# Mutating a minibinder against a ricin B lectin domain

The target is a ricin B lectin domain-containing protein from *Mycena venus*.

Target sequence: MILSDFQGNILDNSFANPKFPPIANNAVIGQSPNSPPTGTGQQWMWRTANATLGTLSIQNAVNGVWLSYPGATNPDQLSSFVGATTQLSQSQALAFRLFCSDTENSTYIAERESGFMLTSWPAEIGSPTTPVTYDGGALRPEQLWTFEYQPSA

Starting binder sequence: NEEDEEFARRALSQIMSMFSRFMRRLRRGGSRSRRQLRAEARMLLQMARRFLESPEMDDEARKVAEEMMEFLERFLRR

Folding the sequences together gives this model.
Amino acid sequence: MILSDFQGNILDNSFANPKFPPIANNAVIGQSPNSPPTGTGQQWMWRTANATLGTLSIQNAVNGVWLSYPGATNPDQLSSFVGATTQLSQSQALAFRLFCSDTENSTYIAERESGFMLTSWPAEIGSPTTPVTYDGGALRPEQLWTFEYQPSA
Amino acid sequence: NEEDEEFARRALSQIMSMFSRFMRRLRRGGSRSRRQLRAEARMLLQMARRFLESPEMDDEARKVAEEMMEFLERFLRR
């Protein structure tokens, strides 16, 4: 799937390259769409985190890393405005709860413990790359993600 | 090898371009908010850290990345 933000940027595993081993704590960003986004660091997959609680983890399709944050490699708690990063193992992945909106294929993505939401920041004109953080939720447009399923690569 | 070195060089060039734009915004004083600038600084810092851990990084590029990271770390401490 491809996750688009309010401004048309895509959730991106920065500099992901299938020829190289993945690294821990790689930056996750908002980026202009690749041509095409599939088969690149812009392609993600939903994974069950806990079926009973209805939570999901998000895995990158290119190199198998997991949407998370820097503190996941050390015992720590997710805090506000922490930048999104990927981690190598599912045990280090964040678990999310989805809050679907009335708009088809759109959702808020909240971390299950804190309730902080995956948030994309506004871009400046001519600046195609933007931060992605976990922020306190107010159901703002910056926290709404549109998802599109793609044919398997 | 040459492919790894070329990839790292292109990525660093992109990061440096982003850093230059960040610095222009900081100097103009027309940035949206301190929170926006801090979020951008954290993003740049995290992207640059990748290259300090790369064995393919030459000494000149590593020094440039280290200087950029030192500036960003000071900015975030404010």

Every structure and outcome here comes from computation, not from laboratory measurement.

## Design 1: F7L, R35K, Q36I

Following F7L, R35K and Q36I, the binder is predicted to bind more weakly than the starting design, which remains the baseline. Binder Phe7 lies against target Phe15, Asn17 and Phe20, whereas leucine reaches only Phe20. On the binder's second helix, Lys35 keeps arginine's contact with target Phe81 but loses Trp121. Binder Ile36 still touches Trp121, but cannot make glutamine's hydrogen bond to the backbone of target Pro122. Any of these losses could matter.

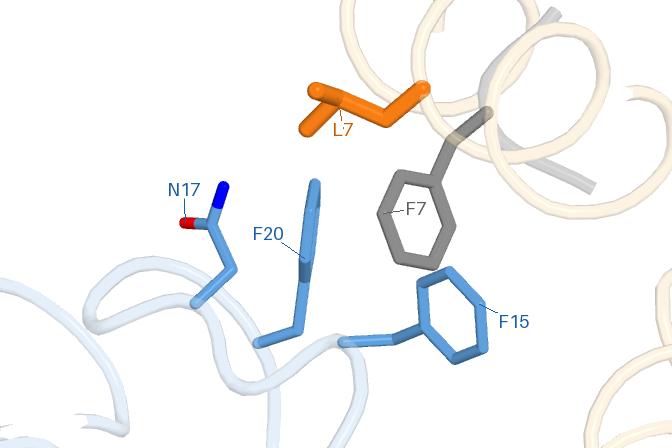
F7L beside target Phe15, Asn17 and Phe20, with the old side chain gray, the new one orange and target residues blue. Dashes in these pictures mark polar contacts in a single prediction; a bond that most other predictions lack is treated as absent in the text.

## Design 2: A11S, M43F

Once A11S and M43F are made, the predicted interaction is severely undermined, and both are discarded. The binder cannot be placed reliably, so only the old contacts offer clues. Binder Ala11 touches target Phe15, and binder Met43 nestles among target Ile29, Thr129, Thr130 and Pro131. A rigid ring may not fit where flexible methionine does, and serine brings a polar hydroxyl to a nonpolar contact.

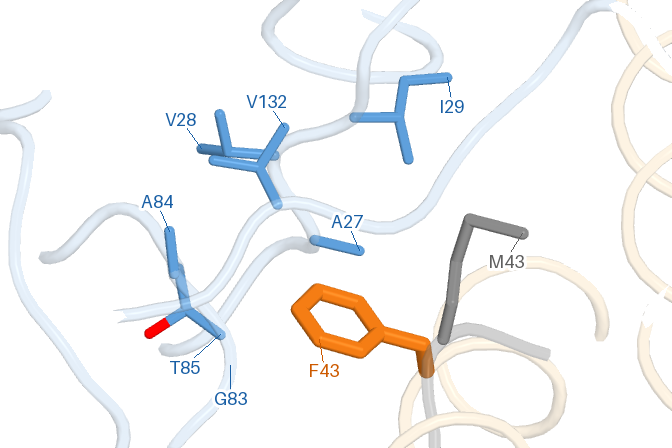
M43F with nearby target residues, including Ala27, Ile29 and Thr85.

## Design 3: F7N, A39M

The predicted effect of F7N and A39M on binding, judged against the baseline, is a large reduction, so neither is kept. No trustworthy bound structure emerges. Small, polar asparagine probably cannot replace the ring of binder Phe7 between target Phe15 and Phe20. Methionine may also crowd the spot where binder Ala39 meets target Trp121 and Pro131.

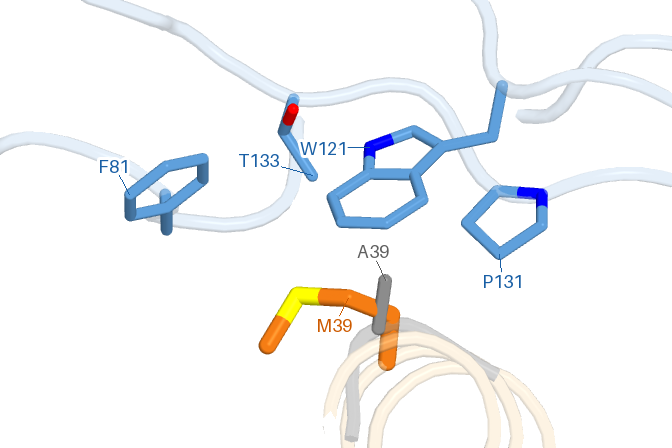
A39M with target Phe81, Trp121, Pro131 and Thr133.

## Design 4: R21Q, Q46F, R50H

Following R21Q, Q46F and R50H, predicted binding is weaker, and the baseline stands. Binder Arg21 only grazes the target, while Gln21 hydrogen-bonds to the backbone of target Glu124 and Thr129. Binder Phe46 rests against target Asn25, Pro70 and Thr85, but lacks glutamine's bond to the Asn25 backbone. Binder His50 retains arginine's hydrogen bond to target Asn26.

The whole binder also shifts, and its Asp4 and Phe7 lose target Phe20. New hydrogen bonds evidently need not add up to a better interface.

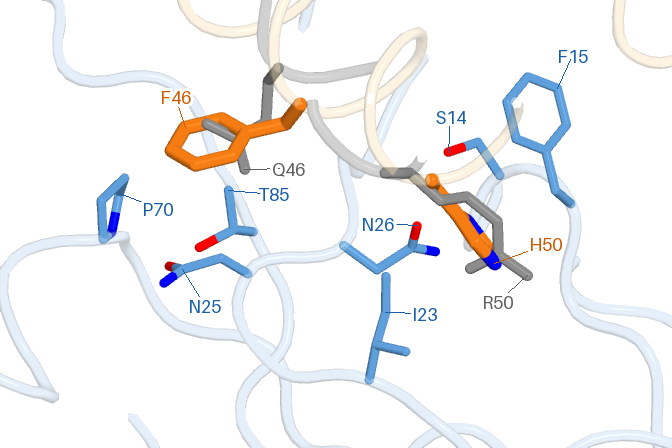
R50H and Q46F among target residues including Phe15, Ile23, Asn25, Asn26 and Thr85.

## Design 5: R21L, R50W

Once R21L and R50W are made, the modelled interaction is greatly weakened, and the pair is dropped. The new placement is uncertain. In the baseline, binder Arg21 is peripheral, whereas binder Arg50 lies along target Ile23 and hydrogen-bonds to Asn26. That makes bulky tryptophan the likelier culprit, although neither mutation is tested alone.

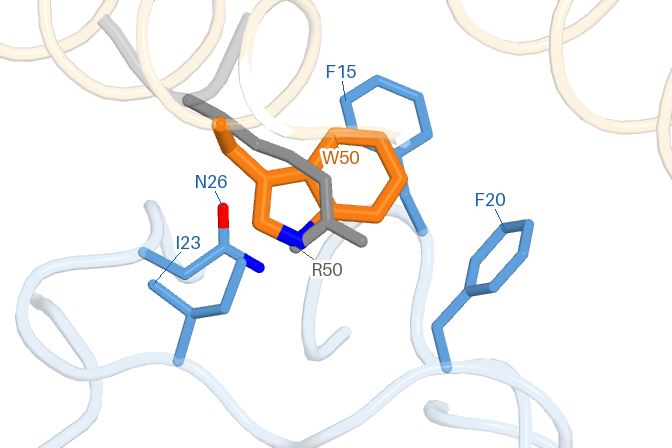
R50W with target Phe15, Phe20, Ile23 and Asn26.

## Design 6: F7H, M43V

The effect of F7H and M43V is a steep fall in predicted binding, leaving the baseline unchanged. Without a dependable structure, we can only infer why. Histidine is more polar than binder Phe7 and may suit target Phe15 and Phe20 poorly. Short, branched valine probably cannot match the reach of binder Met43 across target Ile29 and Pro131.

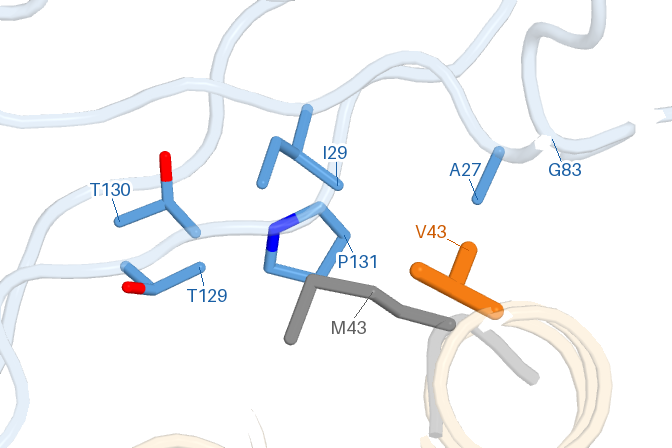
M43V with target residues including Ile29, Thr129, Thr130 and Pro131.

## Design 7: A11K, M47R

Following A11K and M47R, the binder is expected to bind far more weakly, and neither mutation is retained. It finds no convincing position on the target. Binder Ala11 and Met47 both touch target Phe15 in the baseline, with the methionine also reaching target Ile29. Long, charged replacements would probably have to shed water to fit this hydrophobic patch, which is costly without an opposite charge nearby.

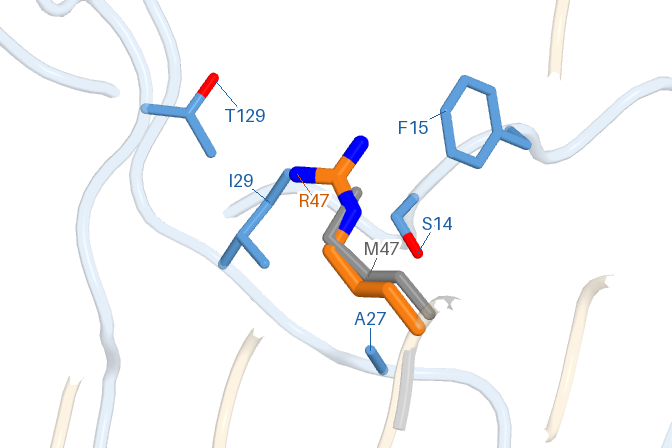
M47R laid onto the earlier design's pose, near target Ser14, Phe15, Ala27, Ile29 and Thr129.

## Design 8: R35E, M47E

Once R35E and M47E are made, the predicted interaction is badly undermined, so the baseline holds. Again the bound arrangement is unresolved. Both charges have now fared poorly in place of binder Met47, suggesting that target Phe15 and Ile29 prefer a nonpolar partner. However, glutamate at binder position 35 may also be unwelcome beside the electron-rich rings of target Phe81 and Trp121.

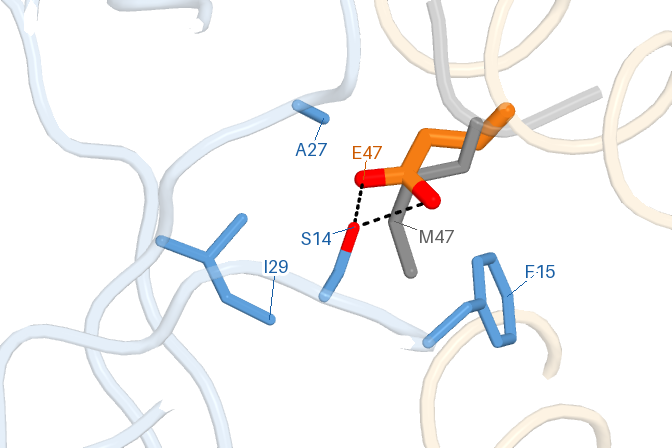
M47E with target Ser14, Phe15, Ala27 and Ile29.

## Design 9: A39E, E40L

The computed effect of A39E and E40L on binding is a reduction, and both are set aside. Where binder Ala39 touches target Trp121 and Pro131, Glu39 instead meets target Phe81, Val82 and Gly83, hydrogen-bonding to the Gly83 backbone. Binder Leu40 keeps glutamate's contact with Pro131 and adds Trp121. The binder moves, perhaps to accommodate the larger residue at 39, and its Arg32 loses a salt bridge to target Glu124.

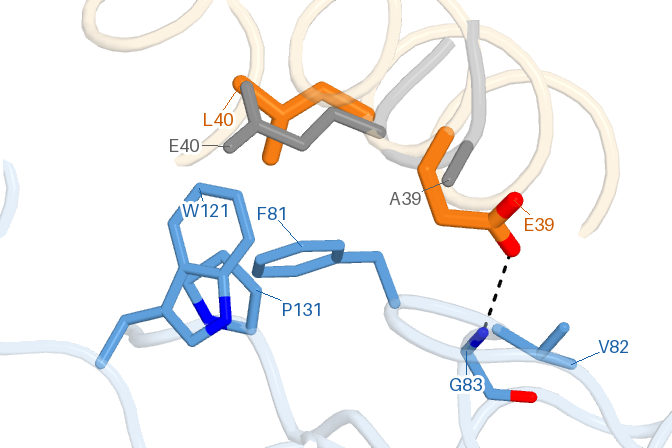
A39E and E40L near target Phe81, Gly83, Trp121 and Pro131, with the old binder laid onto the new pose.

## Design 10: Q14E, Q46T

Following Q14E and Q46T, the binder is predicted to bind more strongly, and this design becomes the baseline. Binder Glu14 leans on target Phe15 just as glutamine does. Binder Thr46 keeps target Ala27, but gives up the contact with Thr85 and the hydrogen bond to the Asn25 backbone. These contacts do not explain the gain.

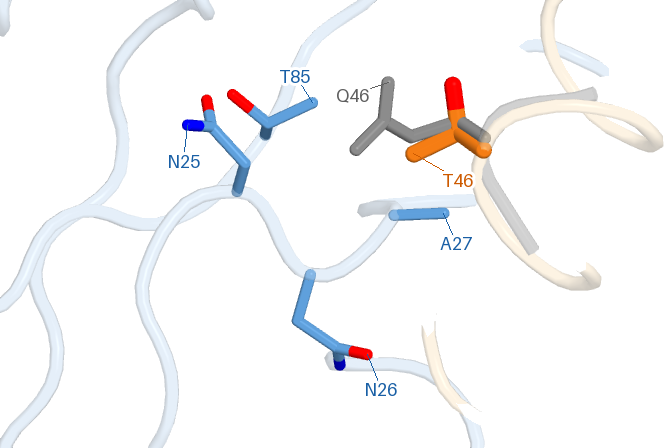
Q46T with target Asn25, Asn26, Ala27 and Thr85.

## Design 11: F7H, E14F

Once F7H and E14F are made, the computed interaction is much weaker than in the new baseline, and neither is adopted. No reliable complex is obtained. Histidine again replaces binder Phe7, possibly weakening its packing with target Phe15 and Phe20. A ring in place of binder Glu14 could also crowd Phe15, which already has several binder neighbors.

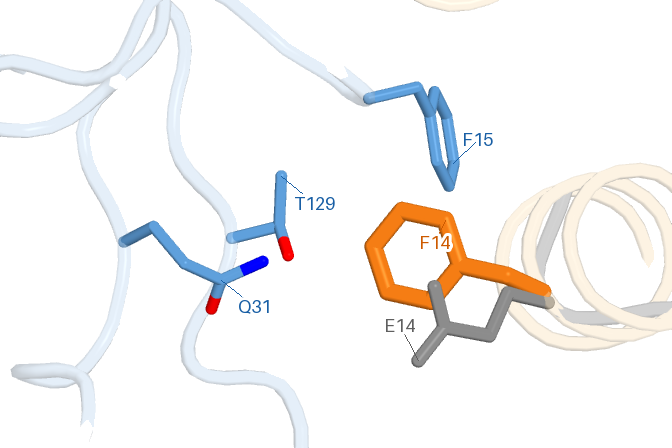
E14F laid onto the earlier design's pose, beside target Phe15, Gln31 and Thr129.

## Design 12: E14D, R35T

The effect of E14D and R35T, judged against the baseline, is a large loss of predicted binding, so both are discarded. Where the binder would sit is unclear. Each mutation shortens a side chain: binder Asp14 may fall short of target Phe15 despite keeping the charge, and binder Thr35 may miss target Phe81 and Trp121.

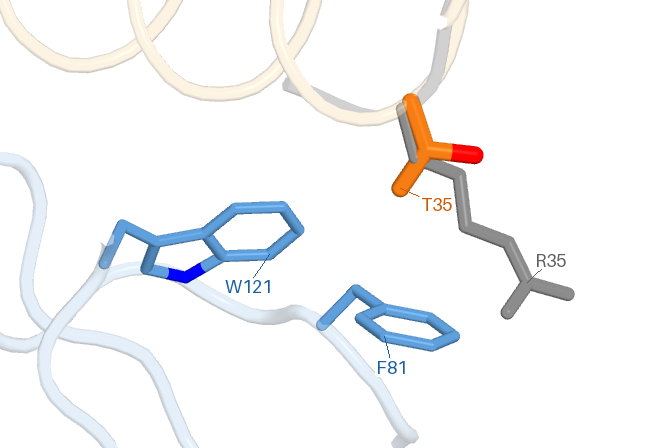
R35T laid onto the earlier design's pose, beside target Phe81 and Trp121.

## Design 13: M18L, E40H

Following M18L and E40H, predicted binding is stronger, and both mutations join the baseline. Binder Leu18 preserves methionine's contact with target Thr129. Binder His40 still touches target Pro131 and adds a hydrogen bond to the Pro122 backbone. Histidine can donate to a backbone carbonyl, as charged glutamate cannot, which plausibly contributes. Elsewhere, binder Arg38 and Ala39 gain contact with target Phe81, and binder Arg35 forms a salt bridge with target Asp135.

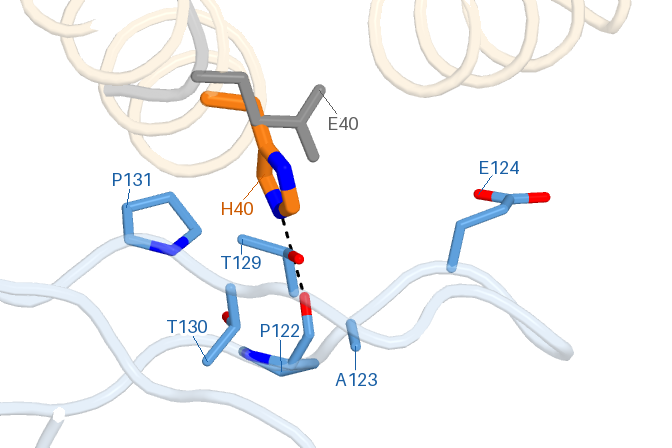
E40H with target residues including Pro122, Glu124 and Pro131.

## Design 14: L18V, R25K, R42G

Once L18V, R25K and R42G are made, the predicted interaction is undermined, and design 13 remains the baseline. Binder Val18 scarcely reaches target Thr129. Binder Lys25 touches target Glu124 but loses the salt bridge that arginine makes there. Binder Gly42 gives up arginine's backbone hydrogen bond and most of its packing with target Phe81; glycine may also loosen the helix.

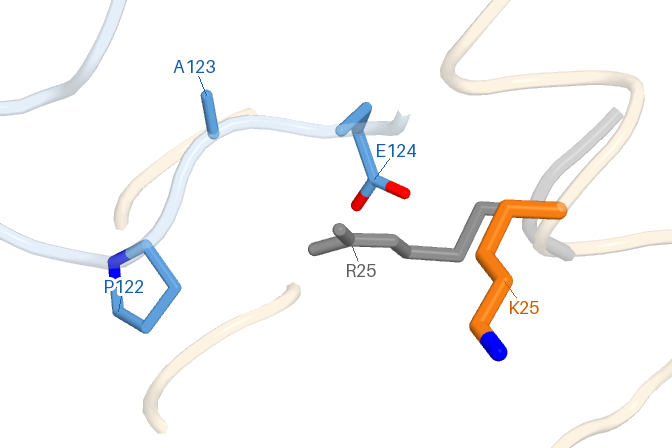
R25K with target Pro122, Ala123 and Glu124.

## Design 15: Q36A, H40Y

The predicted effect of Q36A and H40Y on binding is roughly neutral, and they are not carried forward. Binder Ala36 keeps target Trp121 but loses glutamine's hydrogen bond to the Pro122 backbone. Binder Tyr40 bonds to that backbone as histidine does, adds a bond to the backbone of target Glu124, and extends its packing to Ile125 and Thr130. Gain and loss may cancel.

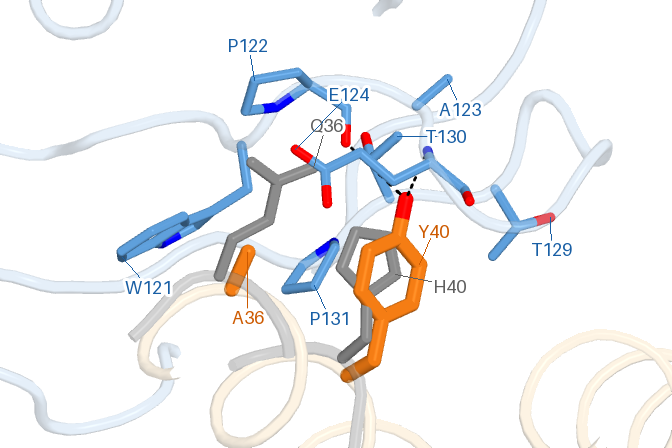
H40Y and Q36A with target residues including Trp121, Pro122, Glu124 and Pro131.

## Design 16: D4A, A39P, R42I

Following D4A, A39P and R42I, the binder is predicted to bind more strongly, and all three are kept. Binder Ala4 retains aspartate's contact with target Phe20. Binder Pro39 meets target Phe81, Trp121 and Pro131, as alanine does, and binder Ile42 stays against Phe81 without arginine's hydrogen bond.

Uncharged side chains may suit these aromatic surfaces better, and proline seems tolerated despite its tendency to disrupt helices. The gain could also arise elsewhere: binder Arg21 and Phe22 now reach target Ile125, although binder Arg35 loses target Trp121 and Asp135.

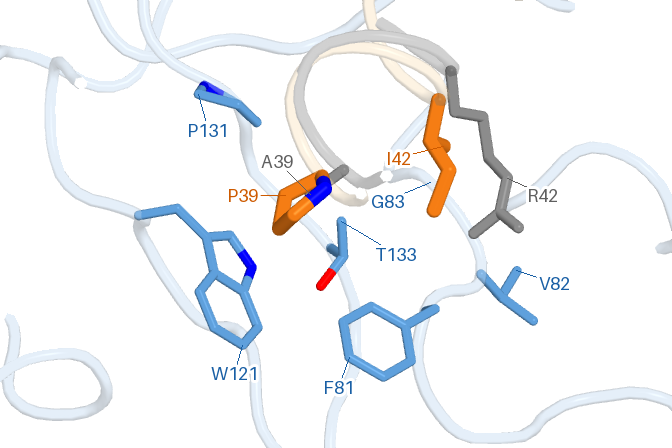
A39P and R42I with target residues including Phe81, Trp121 and Pro131.

## The resulting binder

Design 16 is the best overall, with far stronger predicted binding than the start and a confidently modelled interface. It carries D4A, Q14E, M18L, A39P, E40H, R42I and Q46T.

Final sequence: NEEAEEFARRALSEIMSLFSRFMRRLRRGGSRSRRQLRPHAIMLLTMARRFLESPEMDDEARKVAEEMMEFLERFLRR

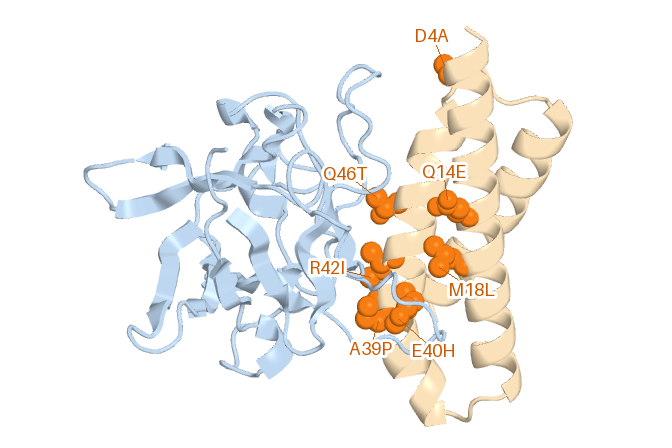
The final complex, with the target pale blue, the binder pale orange and side chains that differ from the start as orange spheres.

## What this target wants from a binder

Because mutations always come in groups, preferences at single positions are inferences. The predictions favor a nonpolar center: binder Phe7, Ala11, Ile15 and Met47 around target Phe15, flexible Met43 between target Ile29 and Pro131, and Leu18 against target Thr129. They also favor compact Pro39 and hydrophobic Ile42 on the binder facing target Phe81.

Around this center, the favored polar groups reach the target's loops. Binder His40, or possibly tyrosine, bonds to the backbone of target Pro122, binder Arg25 pairs with target Glu124, and binder Arg50 bonds to target Asn26. Binder Glu14 and Thr46 are favored together, for unclear reasons.

The predictions argue against charges at binder positions 11 and 47, smaller or more polar replacements for Phe7, rings or short branches at 43, long side chains at 39, aromatic rings at 50, and trimming positions 18 and 42 until they hardly reach the target.